# Side-chain changes in a minibinder against ComEA

The target is competence protein ComEA from Thalassotalea.

Target sequence: MKIKTLVILTALLSFNTIADDIVSKEPTSTNQAIETKVALNNADVQQLSTLKGIGTKKAQAIILYREQIGQFSSIDDLLNVKGIGKKILVDNQAHLTL

Starting binder sequence: PNLVDVFRRLTSPIARTALYLSFYAVVEEDPDNDDESGASLARRVLRKLRRRARRASPDAARQIREAMRALRRFLHQ

In silico complex, binder last:
């Protein structure tokens, strides 16, 4: 009974019928599967926008700052981004990694 | 659909720096307003780029205008 339906089922229940859902293609990255933290040096606008007090504008500012300096060396480097103050840093510190 | 994509497509250092500084100035004007739409933000950045181009040397102004064109394409896609 788990015939071809498994492929179709995974495609249907997966977000948007991706064929790879019949299979575990997931053993790609451990950080994404286990941790809910946002990686400052690899996050995009959407991921950064999930943080408390950080919407699309601040998320873009973070990424542009990262591009200007190359990469963040510390989570505290966020304080150099316009619109990111200590409160935002403290509120999100547990959800951030480099 | 964000200004980061526009920035990344620019290869001229002057154009990239002008876009960065113009965007950063717009953020600084109202750092608590994160509700602004991408189009509104891009139009504000474009105005700052235009002012910067007026004050720049001819060579720098040319490169800043490339940033302006890239931003206008983003607005009209």
């Amino acid at each position: 009974m788990k015939i071809k339906t498994l492929v179709i089922l995974t495609a249907l229940l997966s977000f948007n019928t991706i064929a790879d859902d019949i299979v575990s293609k997931e053993p790609t990255s451990t950080n994404q599967a286990i941790e809910t933290k946002v990686a400052l040096n690899n996050a995009d606008v959407q991921q950064l926008s999930t943080l408390k007090g950080i919407g699309t504008k601040k998320a873009q500012a973070i990424i542009l700052y990262r591009e200007q300096i190359g990469q963040f060396s510390s989570i505290d480097d966020l304080l150099n981004v316009k619109g990111i103050g200590k409160k935002i840093l403290v509120d999100n510190q547990a959800h951030l990694t480099l | 659909p964000n200004l980061v994509d526009v920035f990344r497509r620019l290869t001229s250092p002057i154009a990239r720096t002008a876009l960065y500084l113009s965007f950063y100035a717009v953020v600084e004007e109202d750092p608590d307003n994160d509700d602004e739409s991408g189009a509104s933000l891009a139009r504000r950045v474009l105005r700052k780029l235009r002012r910067r181009a007026r004050r720049a040397s001819p060579d720098a102004a040319r490169q800043i205008r490339e940033a302006m064109r890239a931003l206008r394409r983003f607005l009209h896609q």

Every structure and effect described here is a prediction, and none rests on a binding measurement.

## 1. F7I

Phe7, in the binder's first helix, rests against target Leu64 and Glu67. With isoleucine here, predicted affinity is about the same, and the starting design remains the template for the next mutant. Ile7 keeps Leu64 but loses Glu67, and binder Phe23 and Tyr24 also shift their contacts. The ring's reach to Glu67 seems to add little.

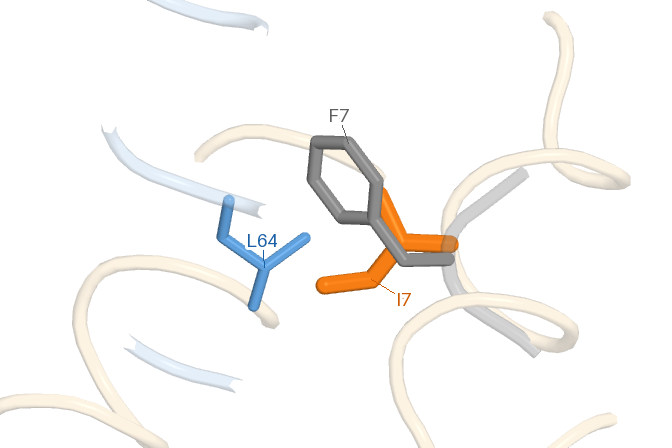
F7I beside target Leu64, with the old binder overlaid on the new pose, the old side chain gray, the new one orange and the target blue. The close-ups each come from a single predicted structure, whose polar contacts are dashed; the text counts only contacts that most of the models share.

## 2. Y24N

Binder Tyr24, in helix 2, touches target Val81 and Lys82 and hydrogen-bonds to the backbone of Asn80 and Lys82. Predicted affinity increases greatly with asparagine, and this mutant becomes the template. Asn24 retains only the packing against Lys82, so the contacts do not explain the gain. Possibly the bulky ring fits poorly against this target loop.

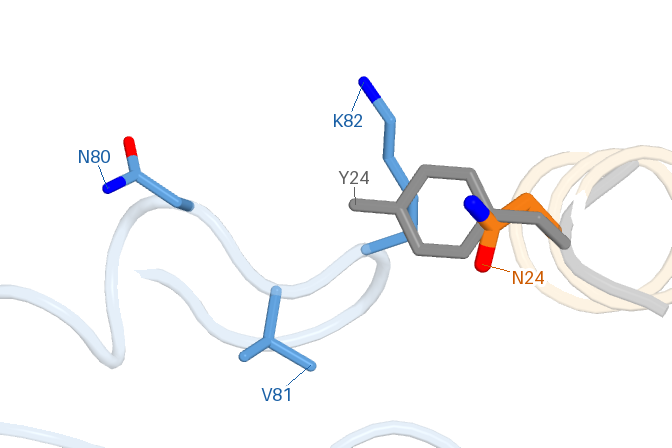
Y24N with target Asn80, Val81 and Lys82.

## 3. V4F

Val4, in binder helix 1, nestles against target Gln60, Ile63 and Leu64. Phenylalanine is predicted to weaken binding greatly and is not kept. The ring touches Ile63 and Glu67 but leaves Gln60 and Leu64, and binder Arg8 loses its salt bridge to Glu67. The site probably has too little room for an aromatic side chain.

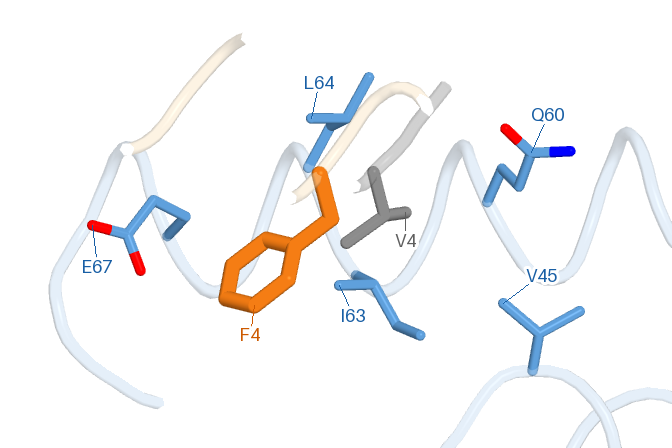
V4F among target Val45, Gln60, Ile63, Leu64 and Glu67.

## 4. Y20E

Binder Tyr20, in helix 2, lies against target Leu64 and Gln68. Predicted affinity decreases sharply with glutamate, so tyrosine stays. Glu20 still meets Gln68 but no longer reaches Leu64. A charged carboxylate is likely a poor substitute for a ring that covers a hydrophobic leucine.

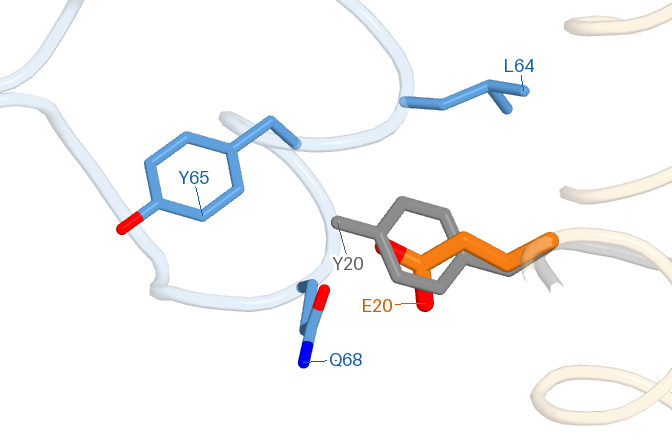
Y20E with target Leu64, Tyr65 and Gln68.

## 5. E66V

Glu66, in binder helix 4, makes no lasting contact with the target. Valine leaves predicted affinity essentially unchanged, and the template stands. Val66 also lacks a stable partner, which presumably explains why removing the charge matters so little.

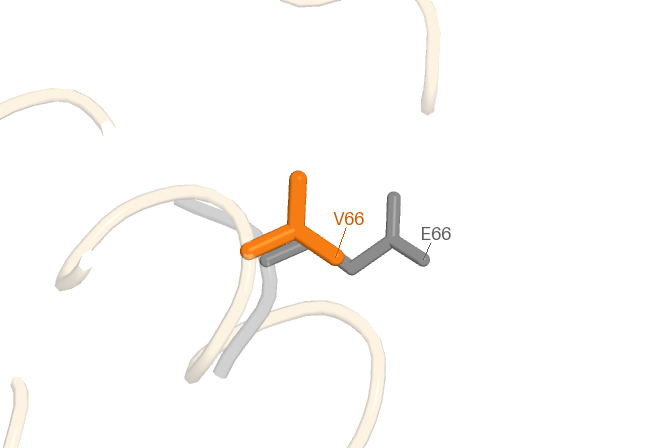
E66V, with no target residue near enough to show.

## 6. D32P

Asp32, in the loop between binder helices 2 and 3, only grazes target Lys58. Proline brings a large decrease in predicted affinity and is rejected. This mutant cannot be placed reliably on the target, so its contacts are unknown. Proline restricts backbone geometry and may distort a loop whose neighbouring residues hydrogen-bond to target Lys57 and Lys58.

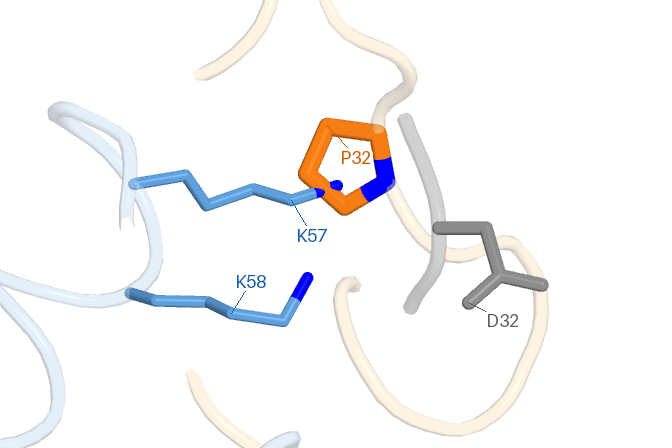
D32P overlaid on the template's pose, near target Lys57 and Lys58.

## 7. F7Y

This mutation adds a hydroxyl to binder Phe7, the ring that contacts target Leu64 and Glu67. It is predicted to strengthen binding and joins Y24N in the template. Tyr7 keeps both contacts and adds a hydrogen bond to target Gln68, although binder Arg8 stops packing against Glu67. Since isoleucine and phenylalanine perform alike here, the new hydrogen bond is the likely source of the gain.

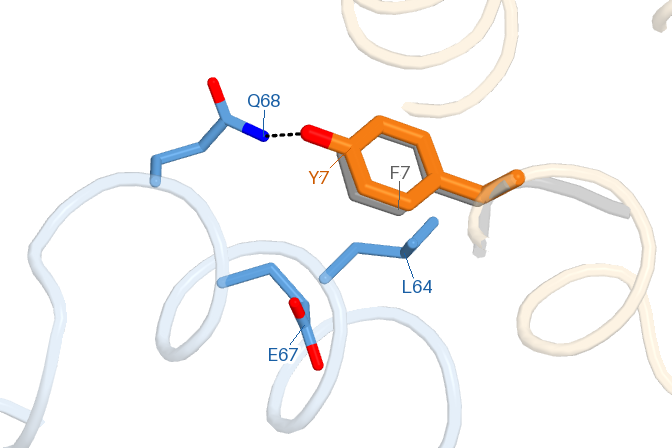
F7Y with target Leu64, Glu67 and Gln68.

## 8. P1L + V27E

Binder Pro1 has no stable target contact, while Val27 in helix 2 sits against target Lys57 and Lys82. Predicted affinity decreases, and neither mutation is kept. Leu1 remains free. Glu27 still touches Lys82 and forms salt bridges with target Lys57 and Lys58, while binder Asp34 loses its bridge to Lys58. The new ion pairs may not repay the cost of stripping water from a carboxylate, though the two mutations are not tested apart.

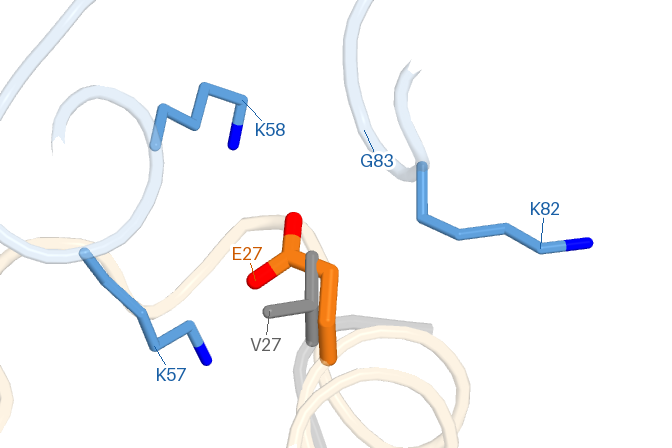
V27E among target Lys57, Lys58, Lys82 and Gly83.

## 9. P1N + V4H

The binder's free Pro1 changes together with Val4, which contacts target Gln60, Ile63 and Leu64. The pair is predicted to weaken binding severely, leaving the template as it is. Asn1 finds no steady partner, and His4 keeps Ile63 and Leu64 but loses Gln60. The resemblance to V4F suggests that rings fit badly at position 4, although P1N may contribute.

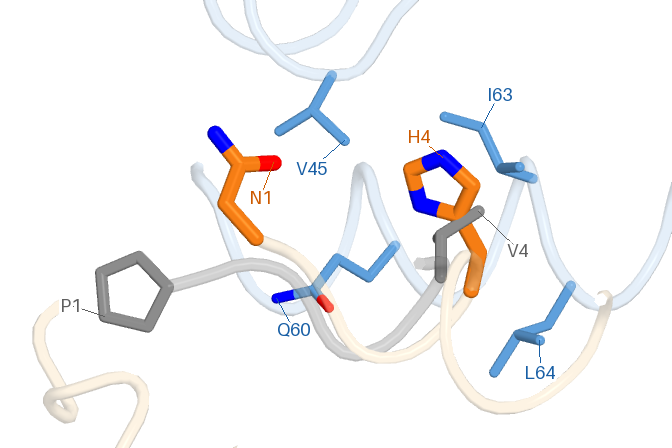
P1N + V4H, with target Val45, Gln60, Ile63 and Leu64.

## 10. P1T + F23Q

Binder Pro1 holds no target residue, whereas Phe23 in helix 2 spans target Lys57, Gln60, Ala61 and Leu64. Predicted affinity decreases greatly, and both mutations are dropped. No dependable bound arrangement emerges. Trading a central hydrophobic ring for a polar amide is the more plausible cause, but its effect is not isolated.

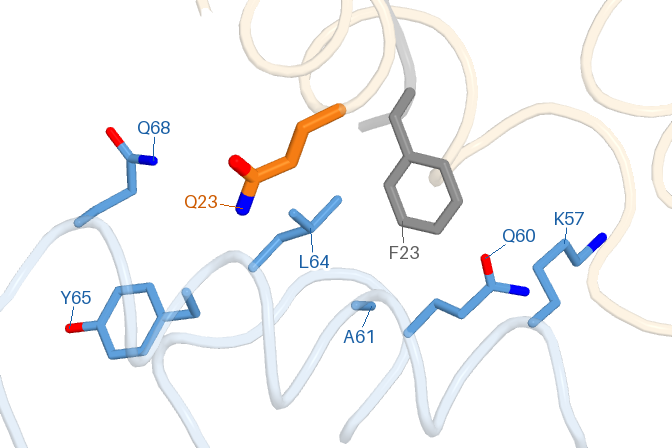
F23Q overlaid on the template's pose, with target residues including Lys57, Gln60, Ala61 and Leu64.

## 11. E36Q

Glu36, in the binder loop, forms a salt bridge with target Lys57. Glutamine is predicted to weaken binding, so the template keeps glutamate. Gln36 only brushes the lysine. Because the two side chains are similar in size, the negative charge is probably what matters.

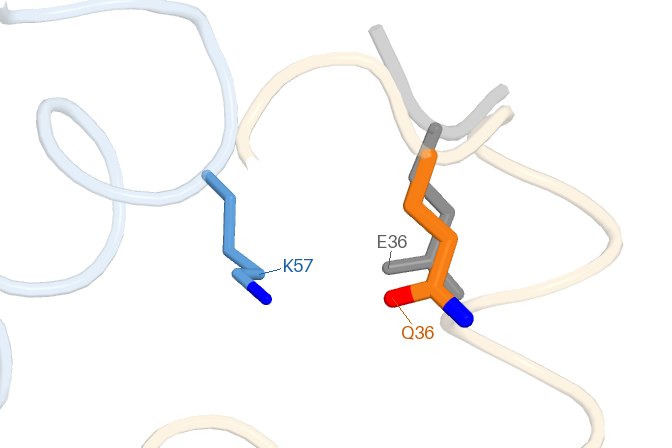
E36Q beside target Lys57.

## 12. Y20F + G38N

Binder Tyr20 touches target Leu64 and Gln68, and Gly38 in helix 3 has no persistent contact. Predicted affinity increases, and both mutations enter the template. Phe20 keeps the old contacts and adds target Tyr65, while Asn38 hydrogen-bonds to target Gln60. Broader packing, the new hydrogen bond or both could be responsible. Binder Asp34 again loses its salt bridge to target Lys58, so that loss need not prevent a gain.

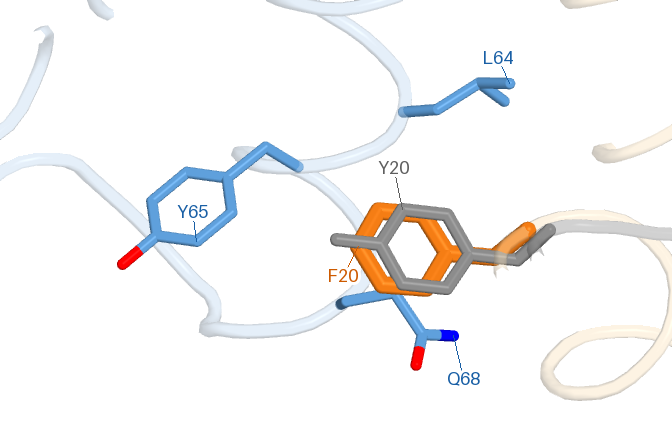
Y20F with target Leu64, Tyr65 and Gln68.

## 13. R16K

Arg16, in binder helix 2, makes only glancing contact with target Gln68. Predicted affinity holds about level with lysine, and arginine is retained. Lys16 meets Gln68 just as lightly. A swap that preserves charge at the rim of the interface apparently changes little.

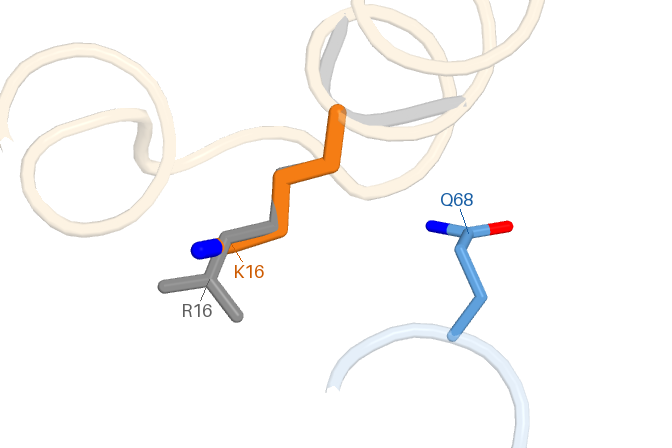
R16K near target Gln68.

## 14. E28D

Binder Glu28, in helix 2, lies against target Lys82 and forms a salt bridge with it. Aspartate makes no clear difference to predicted affinity and is not adopted. Asp28 keeps the packing without the bridge. Elsewhere, binder Phe20 reaches target Ile69, and binder Arg8 replaces Tyr7 in packing against target Glu67. Either the bridge is worth little or these shifts offset its loss.

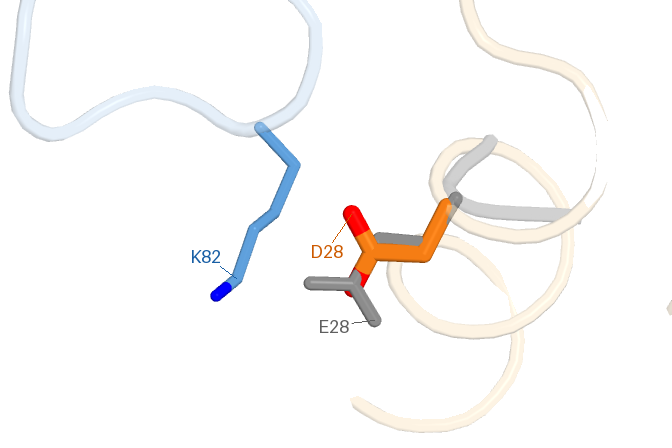
E28D beside target Lys82.

## 15. T17S + P31E

Thr17, in binder helix 2, skims target Gln68, and the backbone of binder loop residue Pro31 hydrogen-bonds to target Lys58. Together the mutations are predicted to weaken binding, and neither is carried forward. Ser17 has no lasting contact, while Glu31 keeps the backbone bond and also touches target Gly83. These contacts offer no clear explanation. Losing proline may loosen the loop, but T17S could also play a part.

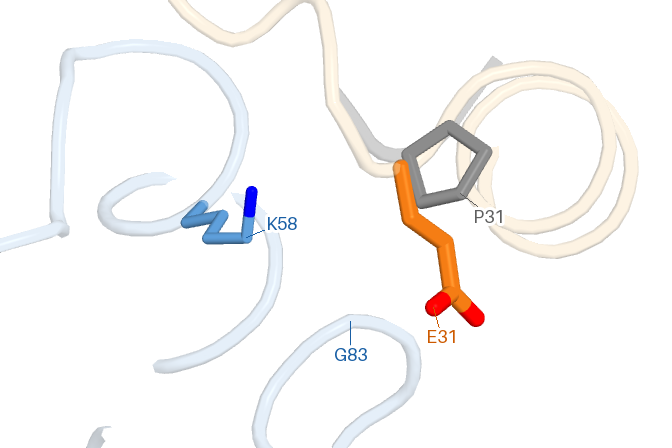
P31E with target Lys58 and Gly83.

## 16. D34L

Asp34, in the binder loop, sits against target Gly55, Lys57 and Lys58 and hydrogen-bonds to their backbone. With leucine, predicted affinity decreases, so aspartate stays. Leu34 touches target Gly53 and Gly55 but makes none of those bonds. Aspartate probably caps the exposed backbone amides at the start of the target helix, which a hydrocarbon side chain cannot do.

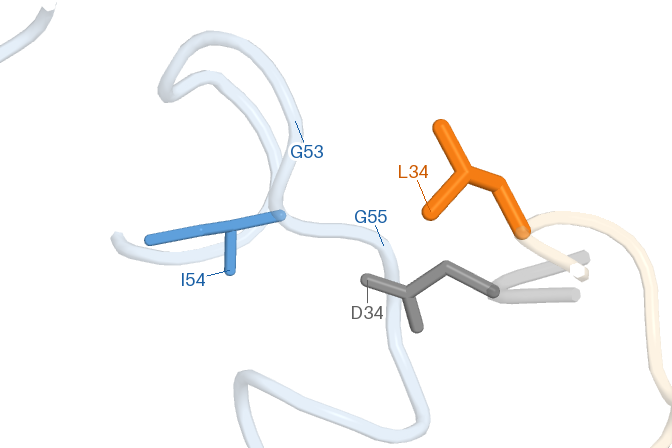
D34L near target Gly53, Ile54 and Gly55, with the old binder overlaid on the new pose.

## What the predictions favor

The best design is mutant 12, which carries F7Y + Y20F + Y24N + G38N and has far higher predicted affinity than the start.

Final sequence: PNLVDVYRRLTSPIARTALFLSFNAVVEEDPDNDDESNASLARRVLRKLRRRARRASPDAARQIREAMRALRRFLHQ

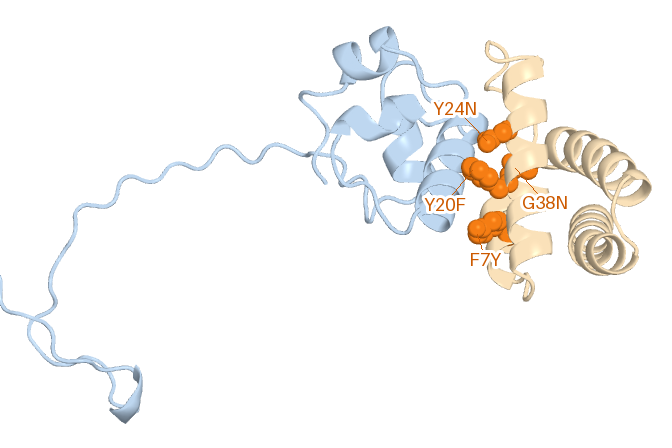
The final complex, with the target pale blue, the binder pale orange and side chains that differ from the start as orange spheres.

The predictions favor a binder that covers target Leu64 with well-fitted hydrophobic groups: a compact valine at binder position 4 and aromatic rings at 20 and 23. Around this patch, binder Tyr7 and Asn38 hydrogen-bond to target Gln68 and Gln60, respectively, although the benefit of Asn38 is not separated from that of Phe20.

Near target Lys57 and Lys58, they favor a binder loop with aspartate at 34 to engage the backbone and a negative charge at 36. Facing target Lys82, a small asparagine at binder position 24 is much preferred to tyrosine. Binder positions 16, 28 and 66 tolerate the substitutions tried.

The changes to avoid in the binder are a ring at 4, glutamate at 20, proline at 32, leucine at 34 and a neutral amide at 36. Paired mutations also argue, less directly, for keeping Phe23, Val27 and Pro31.